# Design log: an antibody Fv against a PadR family transcriptional regulator

The target is a DNA-binding PadR family transcriptional regulator from Actinomycetes.

Target sequence: MGGGPRMTIPTRLVLEALVGASDRELYGVEIGELATLRSGTVHPILARLEGVGWLTSRWEEIDPQVEGRPPRRYYRLTAEGAVAARAALARAHRPAVAWLRPQVGET

Starting antibody, heavy and light variable domains: VH: EVKLQQSGAELVKPGASVKLSCTASGFTLNRYNMHWVKQRPGQGLEWIGRIYVPAGFTKYDPKFQGKATITVDMYSNIAYLRLTSLTSEDTAVYYCGRGRPWRAPDLWGAGTTVTVSS VL: DIELTQSPSSVPVTLGESVSISCRSSTSTLDSNGASPMYWFLQRPGQSPQLLIYYASNRYSGVSDRFSGSGSGTDFTLRISRVEAGDFGVYYCLQDNGTLFTFGSGTKLEIK

Computed backbone of the complex, before any changes:
């Protein structure tokens, strides 16, 4: 693994949203909406990104009776993750060496 | 054709406010940052800030905090730059540029000239 | 506080010659992959900027291979081979530090 999570299309979409948010926090539903991904796809990606130290998370501190809802889990890129995510996205979108490897499945 | 169309020239008085627009055509802004850049006559480029369009999140160069406000109407595909408390120092051409969240702008508008004169 | 210093500030060039333009950052630009998010733009007289090079050395789509970027960390160079009439204007470097973008001071390429 060349310095981070595998850059599948769903992972790239999640990272785009997190990079776009910069230093702001997002919760899972927001990330899913921004990435255009279902919750079942987003959650494993967030878990992997947190596991490699690119994300951190916290539970919202609220009184559910006052707010009328459960607490949300908020995610943020770590300092290392912000740098790594941009680099990974940039590498994933660099031109391929076409004469050596035909571009297959990338459109 | 993919392009950014900027609003027309503005002649404004000191102390006033102005709102410039930048309309995307041939693509949607839903996965982009929109940037604004200032260029005074005979001077270089200054980055003002950007908005991450889908979420409405902004970042500004500290020199423009309180001077500039960037907004977007994602449904009309228009980004805006509002400048307040105008002075002669705000006389400039203002460019919009779109870019991916991880890259600098790769598509630019033609610029809007703002002239602040009493 | 990031400063990008370009040199020279102006360079007269004869058509067909090659030229190099320098950009120096006050802070390291390296990311975790050893790449630098440094960009080069050309602004022709009376026009908006246009992207030439991204991430120090990658040509943007449609940009002639007469343009090449190099460098990493703090020192970057744009080389223009066989200068053509359309190459005259002001060249800017731009650094993305993950939060803010900063333009360099500019280098004017003019006809000798």
């Amino acid at each position: 693994m060349g310095g981070g999570p595998r850059m599948t299309i769903p992972t790239r979409l999640v990272l785009e949203a997190l990079v776009g948010a910069s230093d702001r926090e997002l919760y899972g539903v927001e990330i899913g909406e921004l990435a255009t991904l279902r919750s079942g796809t987003v959650h494993p990606i967030l878990a992997r990104l947190e596991g490699v130290g690119w994300l951190t998370s916290r539970w919202e501190e609220i009184d559910p009776q006052v707010e009328g809802r459960p607490p949300r889990r908020y995610y943020r890129l770590t300092a290392e993750g912000a740098v790594a995510a941009r680099a990974a996205l940039a590498r994933a979108h660099r031109p391929a060496v076409a004469w050596l490897r035909p571009q297959v499945g990338e459109t | 054709e993919v392009k950014l169309q900027q609003s027309g020239a503005e002649l404004v008085k000191p102390g006033a406010s102005v709102k410039l627009s930048c309309t995307a055509s041939g693509f949607t802004l839903n996965r982009y940052n929109m940037h604004w850049v200032k260029q005074r006559p005979g001077q270089g480029l200054e980055w003002i800030g950007r908005i991450y369009v889908p979420a409405g999140f902004t970042k500004y160069d500290p020199k423009f905090q309180g001077k500039a406000t960037i907004t977007v109407d994602m449904y009309s595909n228009i980004a805006y730059l509002r400048l307040t408390s105008l002075t002669s120092e705000d006389t400039a051409v203002y460019y919009c540029g779109r870019g991916r969240p991880w890259r600098a702008p790769d598509l630019w508008g033609a610029g809007t000239t703002v002239t602040v004169s009493s | 506080d990031i400063e990008l210093t370009q040199s020279p500030s102006s360079v007269p060039v004869t058509l067909g010659e090659s030229v190099s333009i320098s950009c120096r950052s006050s802070t390291s630009t390296l990311d975790s992959n050893g790449a630098s998010p440094m960009y080069w733009f050309l602004q022709r007289p009376g026009q908006s900027p246009q992207l030439l090079i991204y991430y120090a050395s990658n040509r943007y789509s449609g940009v002639s291979d007469r343009f090449s970027g190099s460098g990493s960390g703090t020192d970057f160079t744009l080389r223009i081979s066989r200068v053509e009439a359309g190459d005259f204007g002001v060249y800017y470097c731009l650094q993305d530090n993950g939060t803010l973008f900063t333009f360099g001071s500019g280098t004017k390429l003019e006809i000798k």

Every structure and every outcome below is a computed view of the interface, not a laboratory measurement. Residues are numbered sequentially along each chain.

1. The first design carries heavy Ala55→Ile / light Asn33→Leu, one swap in CDR-H2 and one in CDR-L1. When introduced into this binder, the pair is predicted to improve binding to the target. In the starting design, heavy Ala55 rests against target Leu34, and light Asn33 only grazes target Arg91. After the swaps, heavy Ile55 reaches target Ala21, Arg24 and Leu34, and its backbone hydrogen-bonds to Arg24. Light Leu33 now lies against target Ala84. The modelled pose also moves: heavy Tyr52 gains target Ala21 and heavy Pro54 gains Leu34, while heavy Trp102 gives up Glu16. A likely reason is that two larger apolar side chains cover more of a largely apolar surface, though the design cannot say which swap matters more. Both are carried forward, and this design becomes the incumbent.

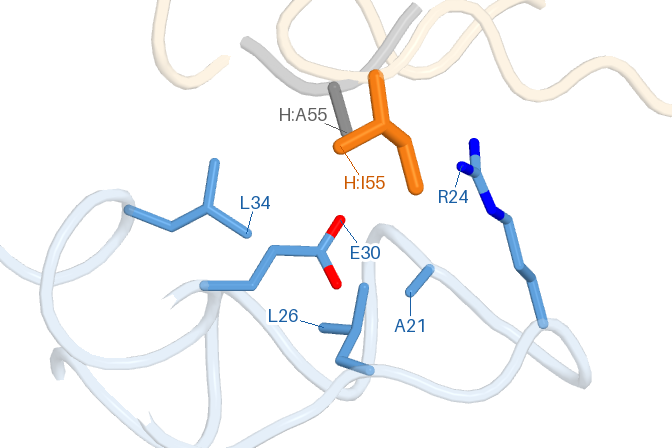
Heavy Ala55→Ile, with the old side chain in gray, the new one in orange, and target residues Ala21, Arg24, Leu26, Glu30 and Leu34 in blue. Dashes in these pictures mark polar contacts in a single prediction; the discussion ignores those that don't recur across predictions.

2. The next design makes one swap in CDR-L3, light Gly98→Leu. Variant Gly98→Leu behaves, by prediction, as an improved binder. Glycine has no side chain to offer, and in the incumbent it makes only slight contact with target Ser22 and Arg86. Leucine settles against target Ala82, Val83 and Arg86. Because this swap stands alone, the predicted gain belongs to it. The inference is simple: an apolar side chain now covers target surface that glycine left mostly open. Light Leu98 is carried forward in the new incumbent.

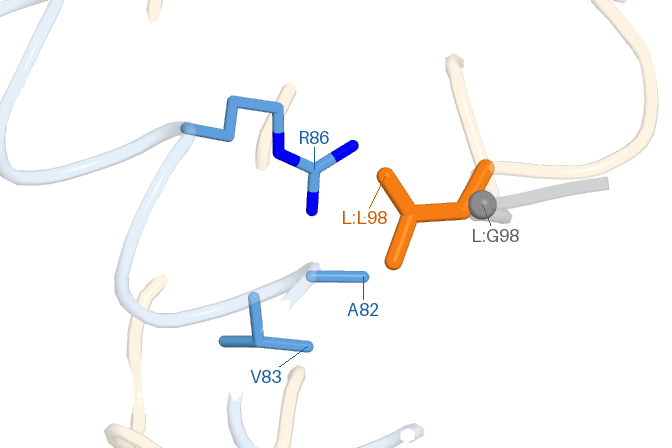
Light Gly98→Leu, shown with target residues Ala82, Val83 and Arg86.

3. This design joins two CDR-H2 swaps, heavy Ile55→Val / heavy Lys59→Leu. The binder with both is predicted to underperform the incumbent by a wide margin. In the incumbent, heavy Ile55 covers target Ala21, Arg24 and Leu34, and heavy Lys59 forms a salt bridge with target Asp23. The model gives no reliable placement for the new pair, so there are no new contacts to compare. Leucine has no charge to offer Asp23, which is a plausible cost, but the effect of the slightly smaller valine cannot be separated from it. The incumbent stays.

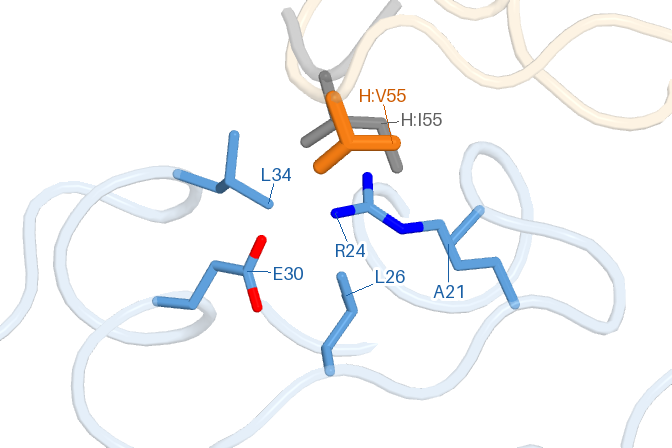
Heavy Ile55→Val, laid onto the earlier design's pose, with target residues Ala21, Arg24, Leu26, Glu30 and Leu34.

4. Here the single swap is heavy Trp102→Tyr, in CDR-H3. As for Trp102→Tyr, the binder is predicted to end up binding much worse. The incumbent's tryptophan lies across target Arg86, Leu89, Ala90 and His93, a broad footprint for one side chain. With tyrosine the model finds no dependable pose, so the replacement's contacts cannot be read. Tyrosine keeps an aromatic ring but is smaller and more polar, and it may simply fill less of this site. Heavy Trp102 remains in the incumbent.

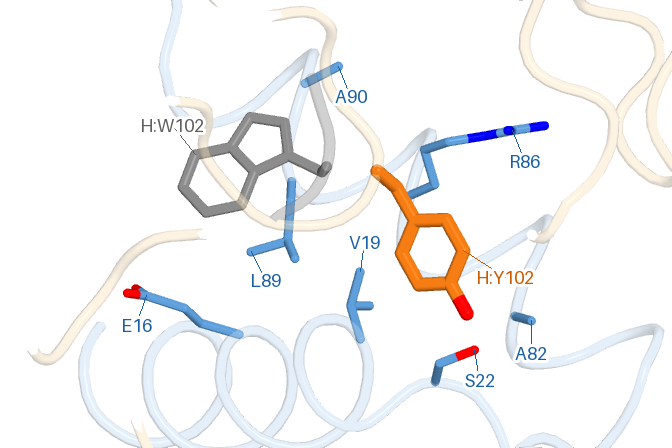
Heavy Trp102→Tyr, laid onto the earlier design's pose, with target residues Glu16, Val19, Ser22, Ala82, Arg86, Leu89 and Ala90.

5. This design pairs heavy Ile55→Asp in CDR-H2 with light Tyr55→Asn in CDR-L2. Relative to the incumbent, the pair seems, in the model, to disfavor complex formation with the target strongly. Heavy Ile55 had apolar contact with target Ala21 and Leu34 as well as Arg24. Heavy Asp55 forms a salt bridge with Arg24 but also sits near target Asp23, which carries the same negative charge. Light Tyr55 had rested on target Arg86 and Ala90, whereas asparagine only skims Ala90. The pose shifts, and heavy Pro54 loses Leu34 while heavy Phe57 loses Ala21 and Ser22. Lost apolar cover and the nearby like charge probably outweigh the new salt bridge, although the two swaps' shares are unknown. Neither is kept.

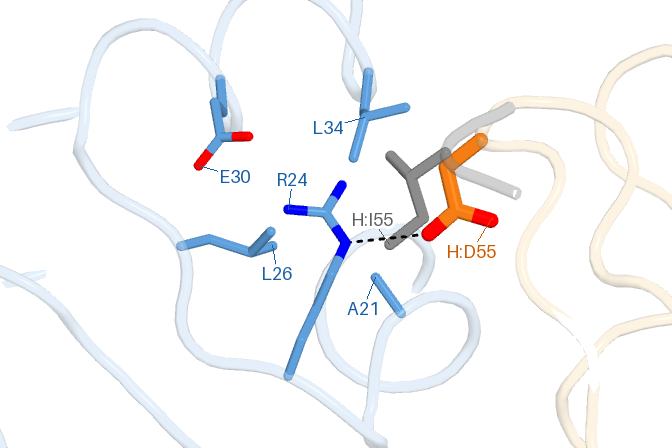
Heavy Ile55→Asp, shown with target residues Ala21, Arg24, Leu26, Glu30 and Leu34.

6. The swaps are now heavy Ile55→Ala, in CDR-H2, and light Ser32→Ala, in CDR-L1. When introduced into this binder, they are predicted to impair binding to the target severely. Heavy Ala55 touches only target Leu34, and lightly, where isoleucine had also met Ala21 and Arg24 and made a backbone hydrogen bond to Arg24. Light Ala32 does better than the serine it replaces, moving from slight to fuller contact with target Val83. Around them, heavy Phe57 gains Leu26 but loses Ser22, light Tyr54 gains Pro95, heavy Pro54 loses Leu34, and light Tyr55 loses Arg86. The shorter side chain at heavy 55 is a likely contributor, since it leaves apolar surface uncovered, but the swaps were not tested apart. The incumbent is unchanged.

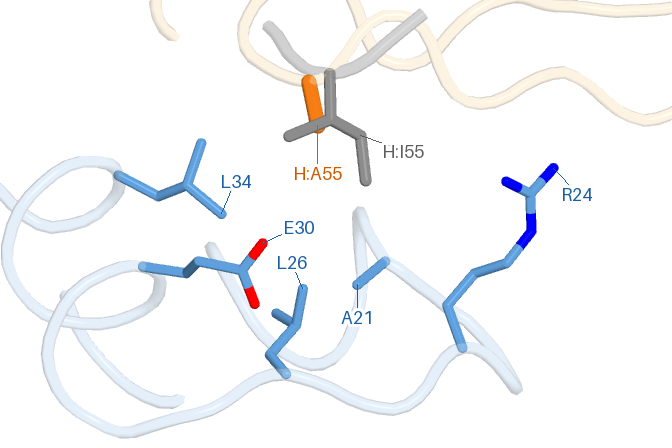
Heavy Ile55→Ala, shown with target residues Ala21, Arg24, Leu26, Glu30 and Leu34.

7. One swap is made in CDR-H1, heavy Asn33→Tyr. Variant Asn33→Tyr behaves, by prediction, as a badly compromised binder. In the incumbent, heavy Asn33 has no lasting contact with the target, so no obvious interaction is given up. The model does not place the tyrosine variant with any confidence either. The contacts therefore do not explain the result; a much bulkier side chain may be hard to accommodate here, but that is only a guess from size. Heavy Asn33 stays.

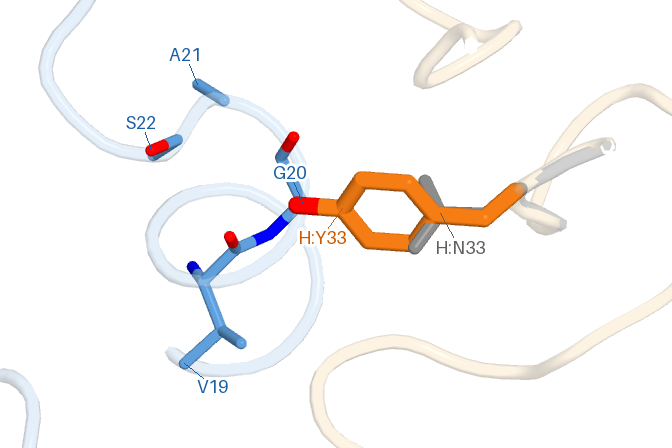
Heavy Asn33→Tyr, laid onto the earlier design's pose, with target residues Val19, Gly20, Ala21 and Ser22.

8. Two light-chain swaps come together, Leu33→Ser in CDR-L1 and Tyr60→Arg in CDR-L2. The binder with this pair is predicted to underperform the incumbent. Light Leu33 lightly touches target Ala84 and Ala87, and serine keeps only the faint contact with Ala87. Light Tyr60 brushes target Glu106, while arginine finds no steady partner, despite a charge that could in principle suit that acid. Less apolar cover beside the two alanines may explain part of the loss, though the swap at light 60 could also contribute. Neither is carried forward.

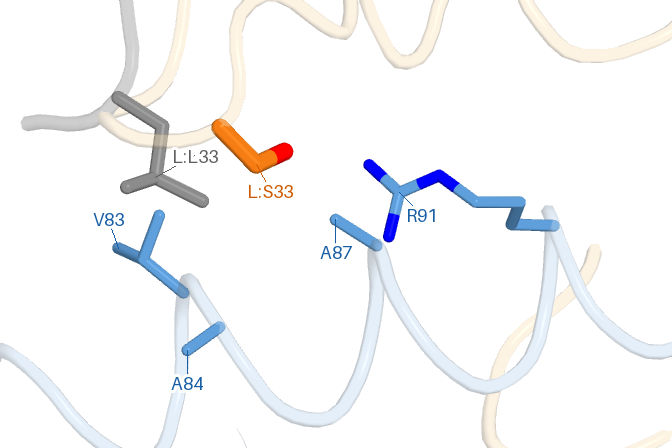
Light Leu33→Ser, shown with target residues Val83, Ala84, Ala87 and Arg91.

9. This design combines heavy Trp102→Met in CDR-H3 with light Leu33→Gln in CDR-L1. As for this pair, the binder is predicted to end up binding much worse. Heavy Trp102 covers target Arg86, Leu89, Ala90 and His93, and light Leu33 has its slight contact with Ala84 and Ala87. No trustworthy pose emerges for the variant, so its own contacts remain unknown. Methionine is apolar but lacks tryptophan's broad aromatic surface. That fits the earlier loss with tyrosine at heavy 102, yet the polar glutamine may also play a part. The incumbent keeps both of its residues.

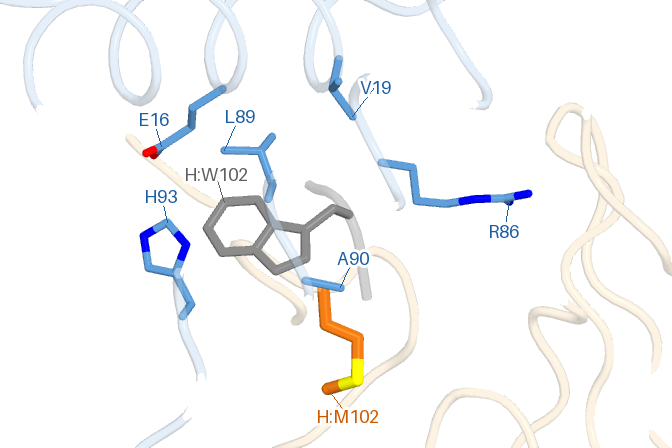
Heavy Trp102→Met, laid onto the earlier design's pose, with target residues Glu16, Val19, Arg86, Leu89, Ala90 and His93.

10. The next swaps are heavy Phe57→Tyr, in CDR-H2, and light Thr99→Arg, in CDR-L3. Relative to the incumbent, the pair seems, in the model, to favor complex formation with the target. Heavy Phe57 rests on target Ala21, Ser22 and Arg24. Tyrosine holds on to Ala21 and Arg24, exchanges Ser22 for Asp23, and adds a hydrogen bond to Asp23. Light residue 99 has no steady target contact before or after, and the pose shifts somewhat. Tyrosine probably helps by keeping the aromatic ring while adding a polar group that can engage the acid, but arginine's share is untested. Both swaps are carried forward in a new incumbent.

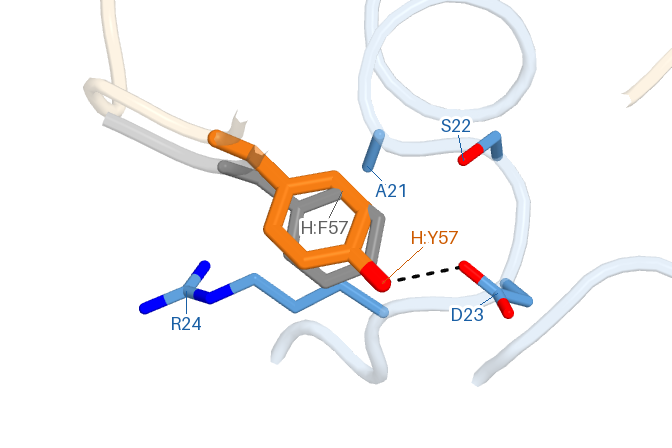
Heavy Phe57→Tyr, shown with target residues Ala21, Ser22, Asp23 and Arg24.

11. This design carries heavy Pro101→Leu in CDR-H3 and light Asn58→Trp in CDR-L2. When introduced into this binder, the two are predicted to impair binding to the target heavily. Heavy Pro101 sits against target Glu16, Val19 and Gly20, and light Asn58 hydrogen-bonds to target Arg94. The model offers no settled pose for the replacements. Leucine is also apolar, so polarity alone does not account for a loss at heavy 101. Replacing a compact polar residue with bulky tryptophan at light 58 may cost the bond to Arg94, but the contacts cannot divide the blame. The incumbent stays.

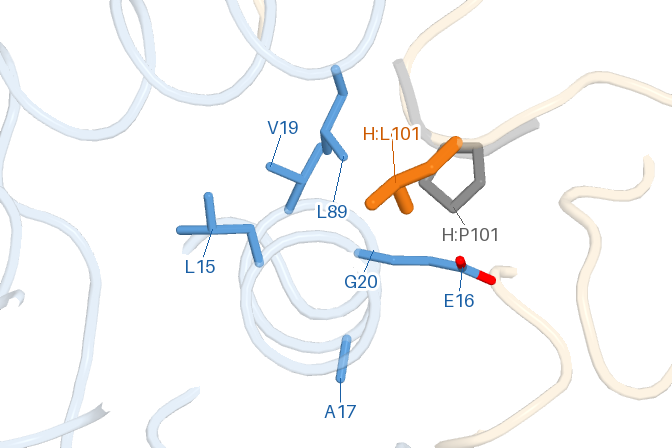
Heavy Pro101→Leu, laid onto the earlier design's pose, with target residues Leu15, Glu16, Ala17, Val19, Gly20 and Leu89.

12. Two CDR-L2 swaps are tried, light Tyr55→Phe / light Ser61→Thr. The variant behaves, by prediction, as a binder roughly equivalent to the incumbent. Light Tyr55 both rests on target Arg86 and hydrogen-bonds to it. Phenylalanine cannot make that side-chain bond, but it keeps contact with Arg86 and adds Ala90. Light Ser61 only brushes target Ala98, and threonine loses even that. The retained aromatic contact may offset the missing hydrogen bond, though a shift in pose and the second swap blur the comparison. With no clear gain, neither swap is carried forward.

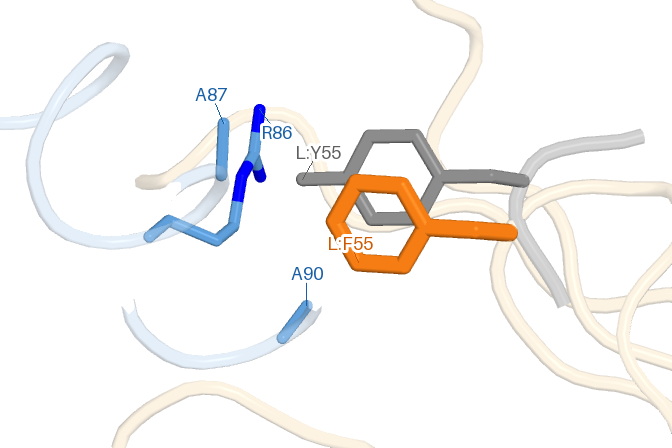
Light Tyr55→Phe, shown with target residues Arg86, Ala87 and Ala90.

13. Here heavy Pro54→Thr in CDR-H2 is joined by light Asp96→Phe in CDR-L3. The binder with both is predicted to underperform the incumbent by a large margin. Heavy Pro54 lies against target Leu34. Light Asp96 engages target Arg86 twice, through a backbone hydrogen bond and a side-chain salt bridge. The variant has no reliable modelled pose. Phenylalanine cannot supply the negative charge that pairs with Arg86, a likely cost, but the more polar threonine at heavy 54 may contribute too. Heavy Pro54 and light Asp96 remain.

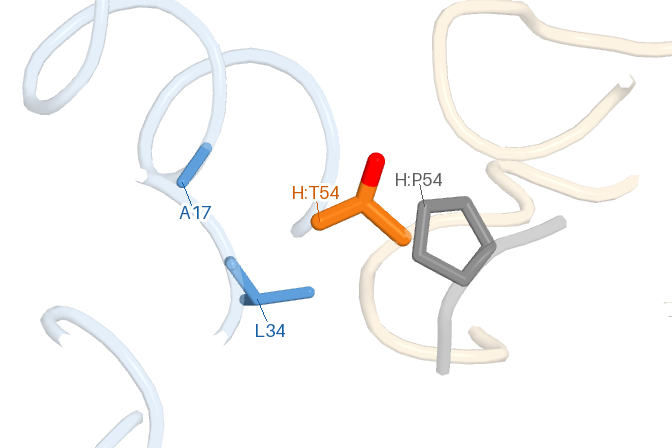
Heavy Pro54→Thr, laid onto the earlier design's pose, with target residues Ala17 and Leu34.

14. A single CDR-H2 swap follows, heavy Tyr52→Leu. As for Tyr52→Leu, the binder is predicted to end up binding much worse. The incumbent's tyrosine lies over target Gly20 and Ala21, where the small target residues leave room for a flat ring. Leucine is apolar but smaller and not aromatic, and the model cannot place it dependably. Losing the ring's broad surface is the likeliest reading, and no other swap clouds it. Heavy Tyr52 stays in the incumbent.

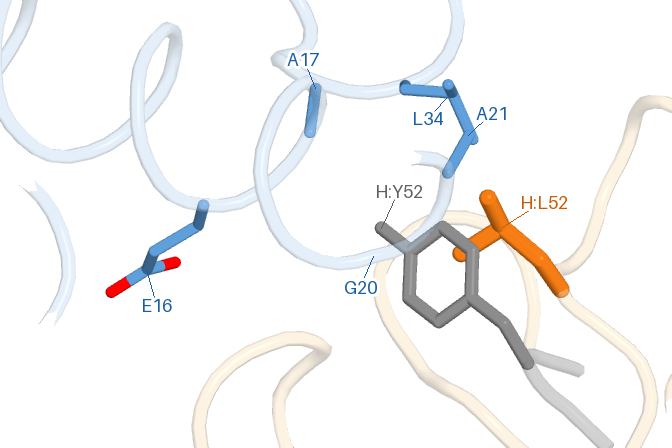
Heavy Tyr52→Leu, shown with target residues Glu16, Ala17, Gly20, Ala21 and Leu34.

15. This design returns to CDR-L2 with light Asn58→Arg alone. Relative to the incumbent, the swap seems, in the model, to disfavor complex formation with the target. Light Asn58 hydrogen-bonds to target Arg94; arginine loses that bond and makes only glancing contact with Ala90 and Arg91. The pose shifts, and heavy Arg100 gains a salt bridge with target Glu106. Against that, target Arg86 loses its salt bridge with light Asp31, its contact with light Pro37 and its hydrogen bond from light Tyr55. Adding positive charge beside target arginines is a plausible source of the trouble. Light Asn58 is retained.

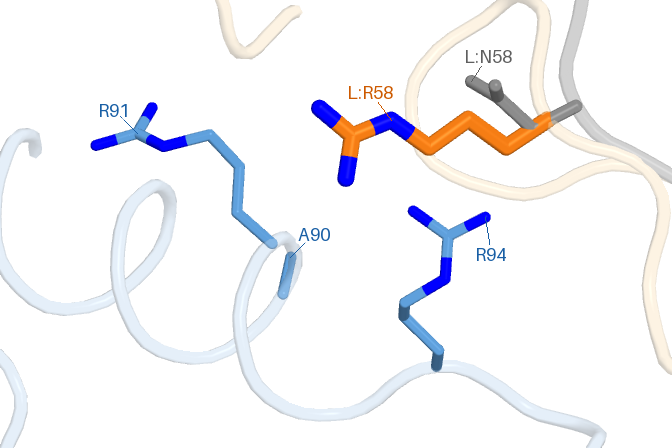
Light Asn58→Arg, shown with target residues Ala90, Arg91 and Arg94.

The overall best is therefore the tenth design, which is predicted to bind far better than the starting antibody. It carries heavy Ala55→Ile and Phe57→Tyr, with light Asn33→Leu, Gly98→Leu and Thr99→Arg.

Final antibody, heavy and light variable domains: VH: EVKLQQSGAELVKPGASVKLSCTASGFTLNRYNMHWVKQRPGQGLEWIGRIYVPIGYTKYDPKFQGKATITVDMYSNIAYLRLTSLTSEDTAVYYCGRGRPWRAPDLWGAGTTVTVSS VL: DIELTQSPSSVPVTLGESVSISCRSSTSTLDSLGASPMYWFLQRPGQSPQLLIYYASNRYSGVSDRFSGSGSGTDFTLRISRVEAGDFGVYYCLQDNLRLFTFGSGTKLEIK

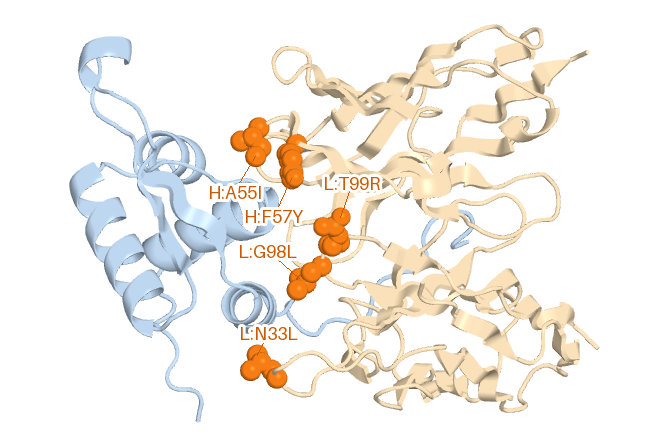
The whole final complex, with the target in pale blue, the binder in pale orange, and the side chains that differ from the start as orange spheres.

Taken together, the predictions favor a binder that matches two neighboring kinds of surface on this target. Around target Gly20, Ala21 and Leu34, they favor aromatic and apolar cover: tyrosine at heavy 52, proline at heavy 54 and isoleucine at heavy 55. Alanine, aspartate and valine at heavy 55 all appear in losing designs, but always beside another swap, so the preference for isoleucine is likely rather than isolated. Target Asp23 seems to suit lysine at heavy 59 and tyrosine at heavy 57, with the same caution about paired swaps.

Along target Arg86, Leu89, Ala90 and His93, the predictions favor tryptophan at heavy 102; tyrosine alone fares much worse, and methionine also loses in a pair. Light Leu98 is the clearest apolar gain, covering Ala82, Val83 and Arg86. Leucine at light 33 looks useful beside Ala84, though never tested alone. Target Arg86 appears to want an acid at light 96 and an aromatic ring at light 55, where tyrosine and phenylalanine come out about level. Near target Arg94, asparagine at light 58 is favored over arginine.

What to avoid follows from the same chemistry: shrinking the large side chains at heavy 52 and 102, placing an acid near Asp23, or adding positive charge beside the target's arginines. Heavy Asn33 is best left alone too, although its contacts do not show why.